# Substitutions in a nanobody directed at a Prolixibacter TIGR00725 family protein

## The starting design

The starting design was a 117-residue nanobody (VHH) modelled against the C-terminal region of a TIGR00725 family protein from Prolixibacter. All structures and binding outcomes described here were computed, and none was measured. Residues are numbered sequentially along each chain, not by an antibody scheme.

Target sequence: MKTIIGIMGPGESAGKEVCAFAEATGAALAKAGYVVLSGGRAEGVMQAAMKGAAKAGGLTVGILPGSDKKGMSEYVEIPVFTGIGHARNAVNVLSSEVVVAIGLGPGTSSEVSMAIKMKKPVILACMDEPDVQFFSRLGEVVAAGTPEDIVTFIRYKCNQNAHI

Starting nanobody: QVQLVESGGGLVQAGDSLRLSCAASGRGGIIIALGWFRQAPGKERERVASISLVRRSIDYADSVKGRFTISRDNAKRTLYLQMNTLKPEDTAVYYCAARDVRDNRYWGQGTQVTVSS

Predicted structure:
Amino acid sequence: MKTIIGIMGPGESAGKEVCAFAEATGAALAKAGYVVLSGGRAEGVMQAAMKGAAKAGGLTVGILPGSDKKGMSEYVEIPVFTGIGHARNAVNVLSSEVVVAIGLGPGTSSEVSMAIKMKKPVILACMDEPDVQFFSRLGEVVAAGTPEDIVTFIRYKCNQNAHI
Amino acid sequence: QVQLVESGGGLVQAGDSLRLSCAASGRGGIIIALGWFRQAPGKERERVASISLVRRSIDYADSVKGRFTISRDNAKRTLYLQMNTLKPEDTAVYYCAARDVRDNRYWGQGTQVTVSS
Repeated sequence: MKTIIGIMGPGESAGKEVCAFAEATGAALAKAGYVVLSGGRAEGVMQAAMKGAAKAGGLTVGILPGSDKKGMSEYVEIPVFTGIGHARNAVNVLSSEVVVAIGLGPGTSSEVSMAIKMKKPVILACMDEPDVQFFSRLGEVVAAGTPEDIVTFIRYKCNQNAHI
Repeated sequence: QVQLVESGGGLVQAGDSLRLSCAASGRGGIIIALGWFRQAPGKERERVASISLVRRSIDYADSVKGRFTISRDNAKRTLYLQMNTLKPEDTAVYYCAARDVRDNRYWGQGTQVTVSS
């Protein structure tokens, strides 16, 4: 059984460094044998994460807001058309074993908050310290500095406990 | 590098309470485990209490169960040890420890706790 890791982050507003981090993370997750899930659109973090995962030979899932392939990333292997617009963000969170948020925007903020509420593990990357502190007051989140740390933490979460 | 600084130690009488704090600063890998250790004179360092941040499990040494409580404030990056019903046998230097996802281990400088009869 494959573990699904959701990557979330800003679309059009995502900067080059945020997208580079997302691409490397998608690739690292795919190489580790995880299914990589995103909102599936050809924008920002969604596009970058899908690209990294696909190029690394991983299985990619896109949860689309509409009813067809319009605006879909070419790197989505398995599209899911919801037709429910912004509400599909809840499907992203529910379908993810772990939520990885890379960068911050309004849609990403809503997904992180939902993940915290639903008690999903949340990893934050490419966020300023005040934003990390804000979410930390709402629930259990971790902040990661590298894609490799993200993968290693997910292995702990999915497979084993950590001892001091 | 992650730096750990303990505070809250001191001299107290048997039966008293103390609360130790450990403030974390600096950067490193994701912290996956935290704990308190102690070393009494002439003895080896022993684990007192620990938290796995992966499974959110807590473990205590038998000698402190029911008297000590470990906790943390994630937003403040601070680990606590509430020590109730202190005994002379609890006299030791107490150390805060952390382990990150890269398997690096970090130690504080220690804080002295002395419990008199």

Nanobody residues I30 and I32 (CDR1), V54 (CDR2) and V101 (CDR3) gathered around a target helix bearing F153 and Y156, with I30 also reaching V142 and A144 on a neighbouring strand. Salt bridges joined nanobody R102 to target D149 and framework R72 to target E140. Nanobody A33, F37, S50 and A97 surrounded I164, at the tip of the target's tail.

Each variant was built on and compared with the working design, meaning the best design up to that point.

## I32M and G35Q

In silico, I32M with G35Q lowered affinity for the target. In CDR1, M32 retained the isoleucine's contacts with target F153 and Y156 but exchanged A162 for I164. G35 had grazed I164, whereas Q35 found no stable partner. Nanobody F37 and S50 also lost I164, and V54 lost A162, suggesting a displaced tail. Neither substitution was kept.

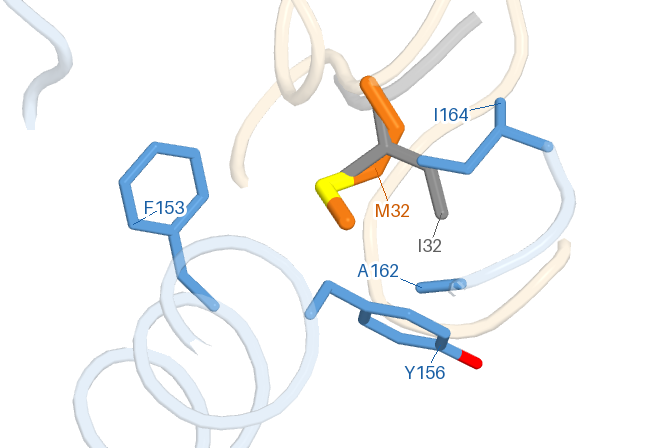
I32M beside target F153, Y156, A162 and I164, with the old side chain gray, the new one orange and target residues blue. Dashes in these pictures mark polar contacts in a single prediction; the text goes by what most predictions agree on, which may be fewer bonds.

## S52N, R56Y and R105K

The S52N/R56Y/R105K variant was predicted to bind more avidly than the working design. In CDR2, S52 had hydrogen-bonded to target N161, while N52 rested against A162 and bonded to its backbone. Y56 lay against target E140, as the arginine had, and K105 gave up a marginal contact with I164. The new backbone bond or the broad aromatic face may have helped, but neither was tested alone. All three substitutions were carried forward.

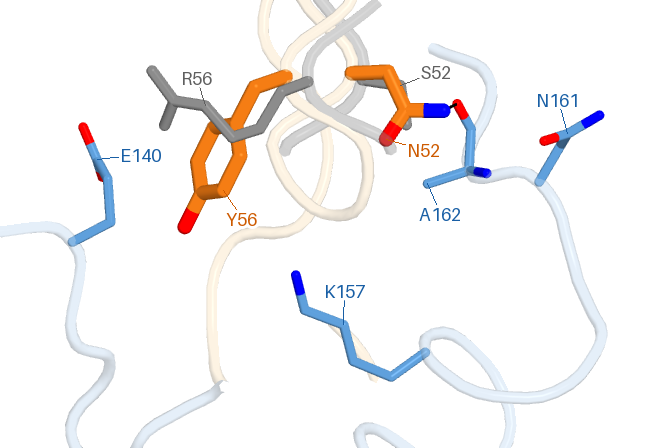
S52N and R56Y with target E140, K157, N161 and A162.

## A33D and V54I

With A33D and V54I, predicted binding stayed put. D33 lost the alanine's contact with target I164. The larger I54 reached F153 in place of A162, while keeping Y156, K157 and a backbone hydrogen bond to K157. Framework A75 gained target R137, but I32 lost F153 and A162, and F37 lost I164. Gains and losses may have cancelled, and the working design was unchanged.

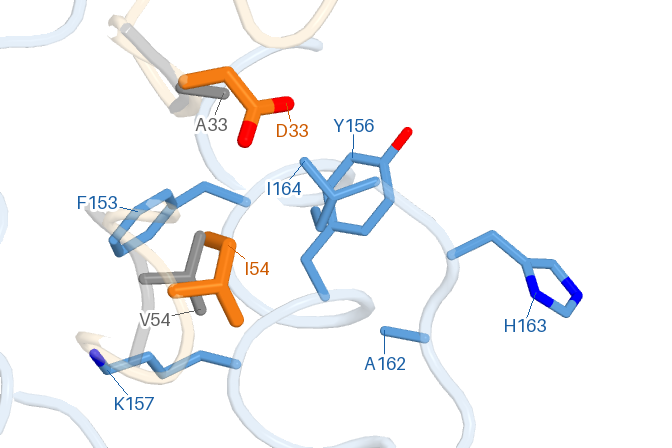
V54I and A33D with target F153, Y156, K157, A162 and I164.

## A33I, L34I and R102Y

Against the target, the A33I/L34I/R102Y variant was computed to perform far worse than the working design. Y102 made hydrogen bonds to target E148 and D149 and touched T152, but the neutral ring could not preserve the salt bridge to D149. Neither I33 nor I34 maintained contact with target I164, and I32 lost F153 and A162. The missing charge pair or crowding within CDR1 could have been responsible. The variant was discarded.

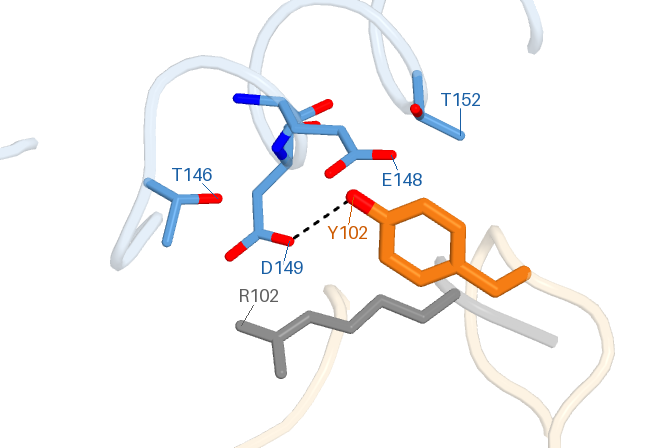
R102Y with target T146, E148, D149 and T152.

## G35S, Y56L and V101Q

In terms of predicted binding, G35S, Y56L and V101Q made the nanobody far inferior to the working design. The variant could not be placed reliably, so its contacts were unknown. V101 had sat against target D149, T152, F153 and Y156, where a longer, polar glutamine plausibly fitted poorly. Changing Y56 beside target E140, or G35 near I164, may also have mattered. None was retained.

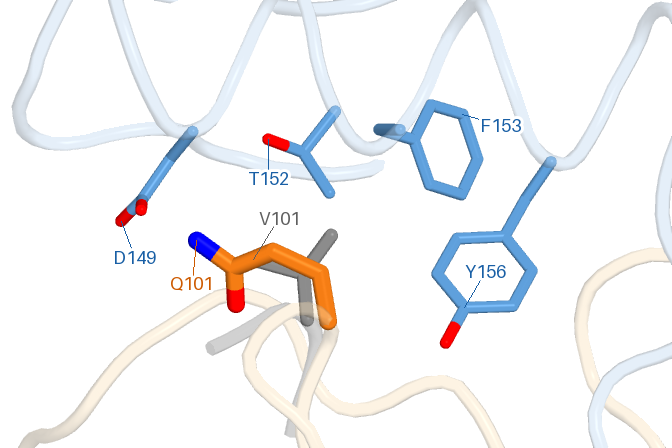
V101Q, laid onto the earlier design's pose, with target D149, T152, F153 and Y156.

## R55E, R99H and R102G

The R55E/R99H/R102G change seemed to hurt modelled binding. R55 had hydrogen-bonded to the backbone of target K157, whereas E55 only brushed Q160. H99 lost the arginine's bonds to target Y156 and the H163 backbone, and G102 forfeited the D149 salt bridge. Contacts with the tail also thinned. Removing these polar interactions probably contributed, though their shares could not be separated. The working design stood.

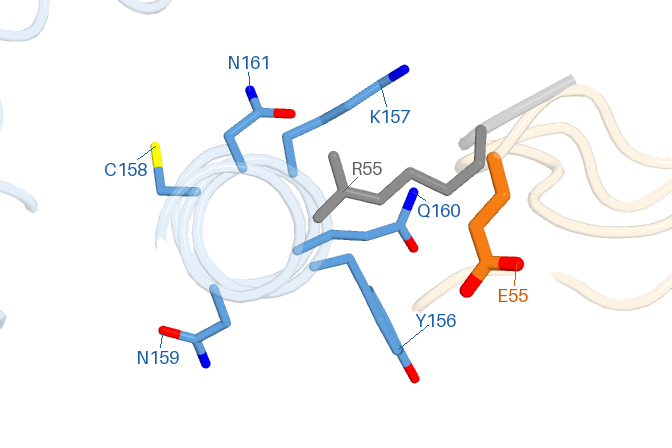
R55E with target residues Y156 through N161.

## A33D, V54I and K105R

In silico, A33D, V54I and K105R left affinity about the same. Again D33 released target I164, while I54 gained F153 and lost A162. Neither lysine nor arginine at nanobody position 105 engaged the target steadily. Since the outcome matched that of A33D/V54I alone, the choice between them appeared unimportant. The variant was not adopted.

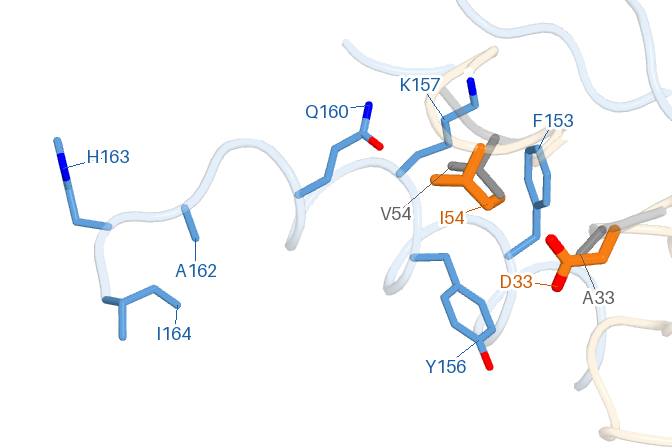
V54I and A33D with target F153, Y156, K157, Q160 and I164.

## G29P, A33D and V54I

The G29P/A33D/V54I variant was expected to bind more avidly than the working design. I54 again reached target F153, and D33 left I164. Nanobody R55 and A75 gained Q160 and R137, respectively, while I30 lost D149 and I32 lost F153 and A162.

Because A33D/V54I alone had been neutral, the gain pointed to G29P in this background. Its own contacts offered no explanation, as P29 only skimmed target D149, like the glycine before it. Proline restricts the backbone and may have steadied CDR1. All three substitutions entered the working design.

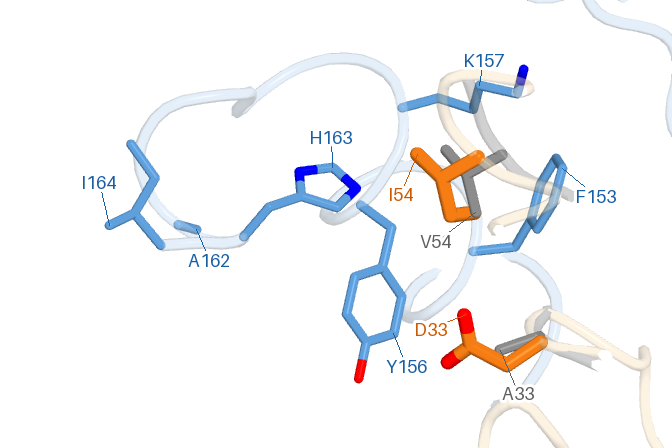
V54I and A33D with target F153, Y156, K157 and A162 through I164.

## I54V, Y56G and I58T

With I54V, Y56G and I58T, predicted binding went down. The shorter V54 still met target Y156 and K157 but no longer reached F153, and G56 had no side chain to lay against E140. Nanobody position 58 made no lasting contact before or after. A smaller CDR2 contact surface was the likely cause, and the substitutions were dropped.

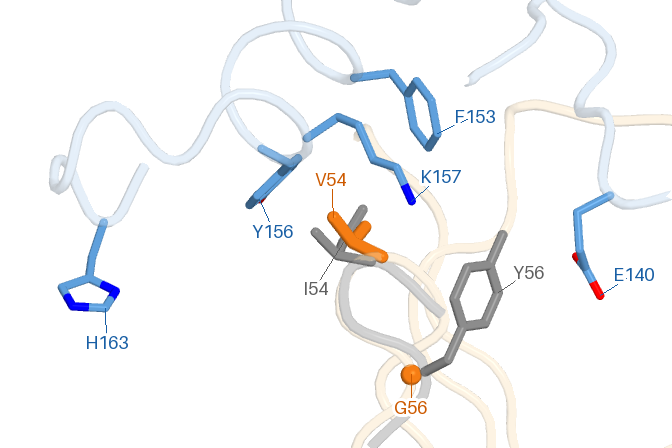
I54V and Y56G with target E140, F153, Y156 and K157.

## I30V, L53Q and R102Y

Against the target, the I30V/L53Q/R102Y variant was predicted to perform far worse than the working design. No trustworthy binding geometry emerged. I30 had spanned target V142, A144 and F153, a nonpolar patch that valine might fill less well, while L53 had only grazed K157. As before, R102Y removed the charge that paired with target D149. The variant was set aside.

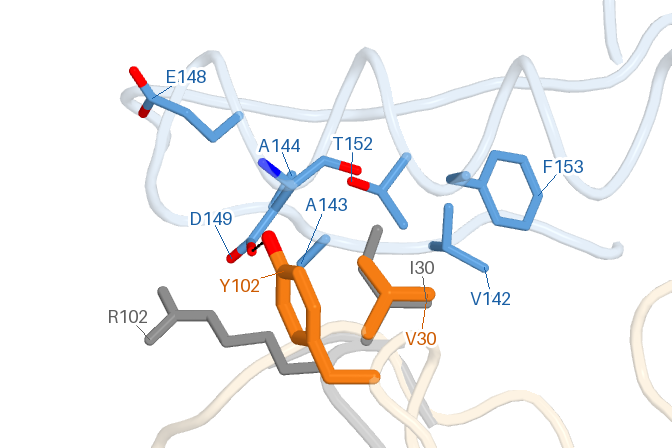
I30V and R102Y with target V142, A144, D149 and F153.

## I54Q and V101K

In terms of modelled binding, I54Q and V101K left the nanobody far inferior to the working design. Its position on the target became uncertain. Both original side chains had lain against target F153 and Y156, and burying an amide or a charge against those rings would presumably cost hydration with little in return. Neither substitution was kept.

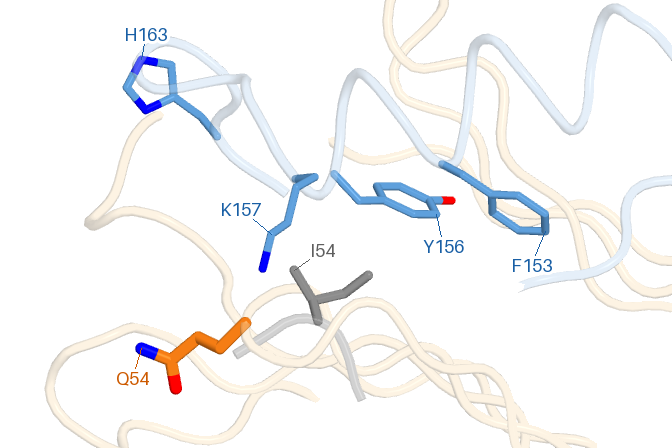
I54Q with target F153, Y156, K157 and H163.

## R55N and D103G

The R55N/D103G change seemed to help predicted binding. N55 stayed against target Q160 but lacked the arginine's hydrogen bond to that residue's backbone, and neither D103 nor G103 had a steady target partner. The contacts therefore did not explain the gain, although glycine might have eased the CDR3 conformation. Both substitutions were carried forward.

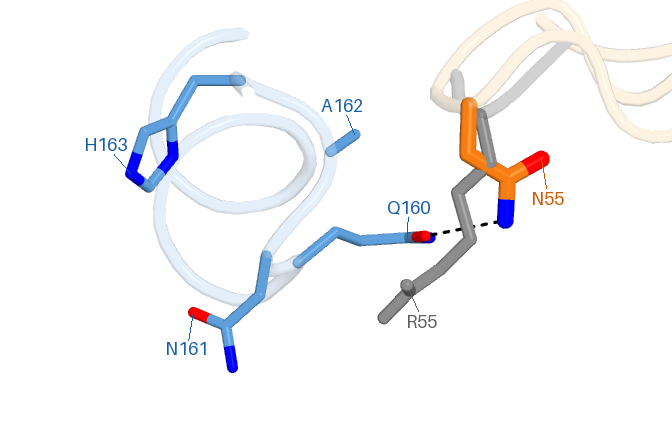
R55N with target Q160, N161, A162 and H163.

## I30T, I54T and R102K

In silico, I30T, I54T and R102K sharply lowered affinity. The model gave no dependable placement. Threonine put a smaller, more polar side chain at positions that had both covered target F153, which probably weakened hydrophobic packing. K102 preserved the positive charge, but may not have reproduced arginine's geometry at target D149. The working design was retained.

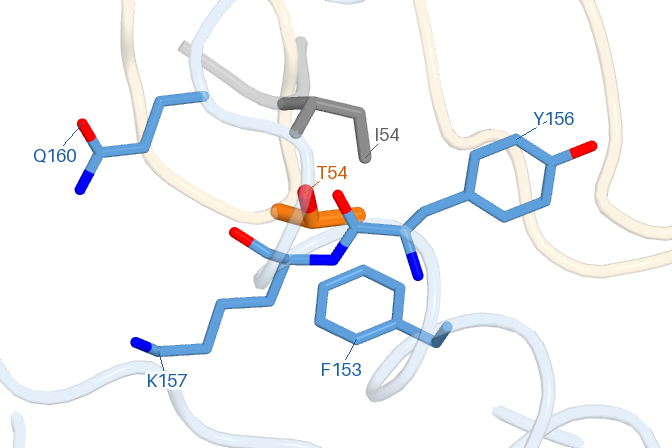
I54T with target F153, Y156, K157 and Q160.

## L53W, Y56W and R99Y

The L53W/Y56W/R99Y variant was predicted to bind far less avidly than the working design. Its contacts could not be assigned with confidence. L53 and R99 had been only lightly engaged with target K157 and Y156, respectively, and Y56 had rested on E140. Bulkier rings may have crowded the interface or distorted the loops. The variant was discarded.

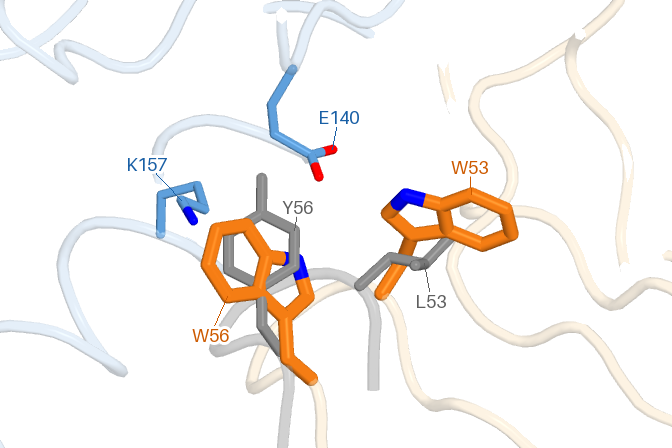
Y56W and L53W with target E140 and K157.

## Y56K and V101Y

With Y56K and V101Y, predicted binding fell steeply. No convincing complex was obtained, although lysine could in principle have paired with target E140. Tyrosine may have been too large for the site V101 had occupied among target D149, T152, F153 and Y156, and losing the Y56 ring may have added to the cost. Neither substitution was kept.

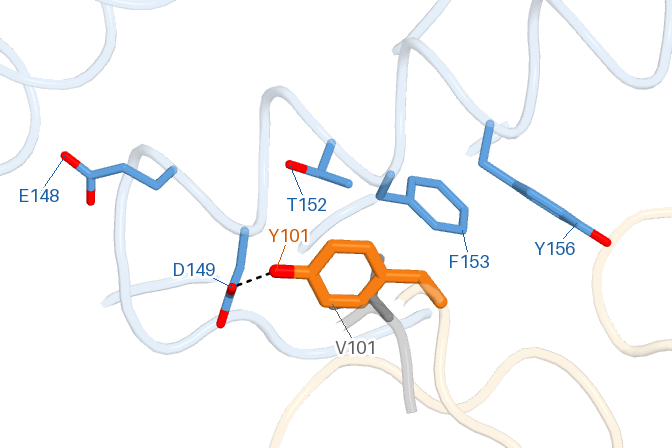
V101Y with target E148, D149, T152, F153 and Y156.

## The final design

The best design overall emerged from the R55N/D103G variant and carried G29P, A33D, S52N, V54I, R55N, R56Y, D103G and R105K. It was predicted to bind far better than the starting nanobody, with a confidently modelled interface.

Final nanobody: QVQLVESGGGLVQAGDSLRLSCAASGRGPIIIDLGWFRQAPGKERERVASINLINYSIDYADSVKGRFTISRDNAKRTLYLQMNTLKPEDTAVYYCAARDVRGNKYWGQGTQVTVSS

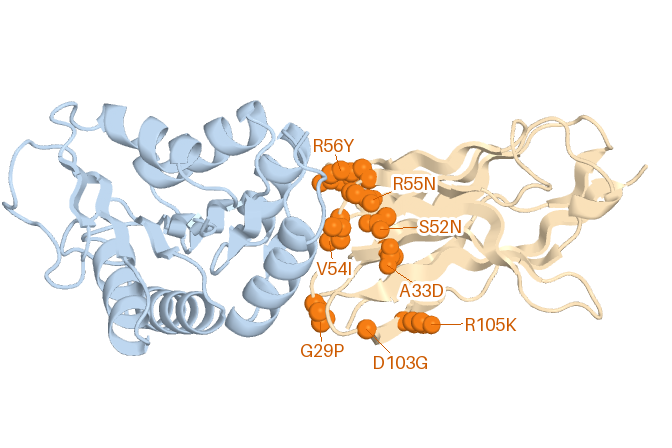
The whole final complex, with the target pale blue, the nanobody pale orange and side chains that differ from the start as orange spheres.

## What this target wants from a binder

The predictions favored branched aliphatic side chains around target F153 and Y156. Nanobody I30 bridged F153 and the V142/A144 strand, I32 met Y156, and I54 and V101 each touched both rings. Arginine appeared best suited to position 102, opposite target D149. At the neighbouring target loop, Y56 lay against E140, R72 formed a salt bridge with it and N74 bonded to the G139 backbone, while A75 met R137 nearby. These last three framework positions were never varied.

The predictions also favored proline at position 29, and N55 together with G103. Steady contact with the target's tail beyond Q160 appeared dispensable.

They disfavored variants with smaller residues at position 30, polar residues at 54, long polar or bulky residues at 101, or replacements of Y56 or R102. Each of these came with other substitutions, so the individual penalties remain inferences.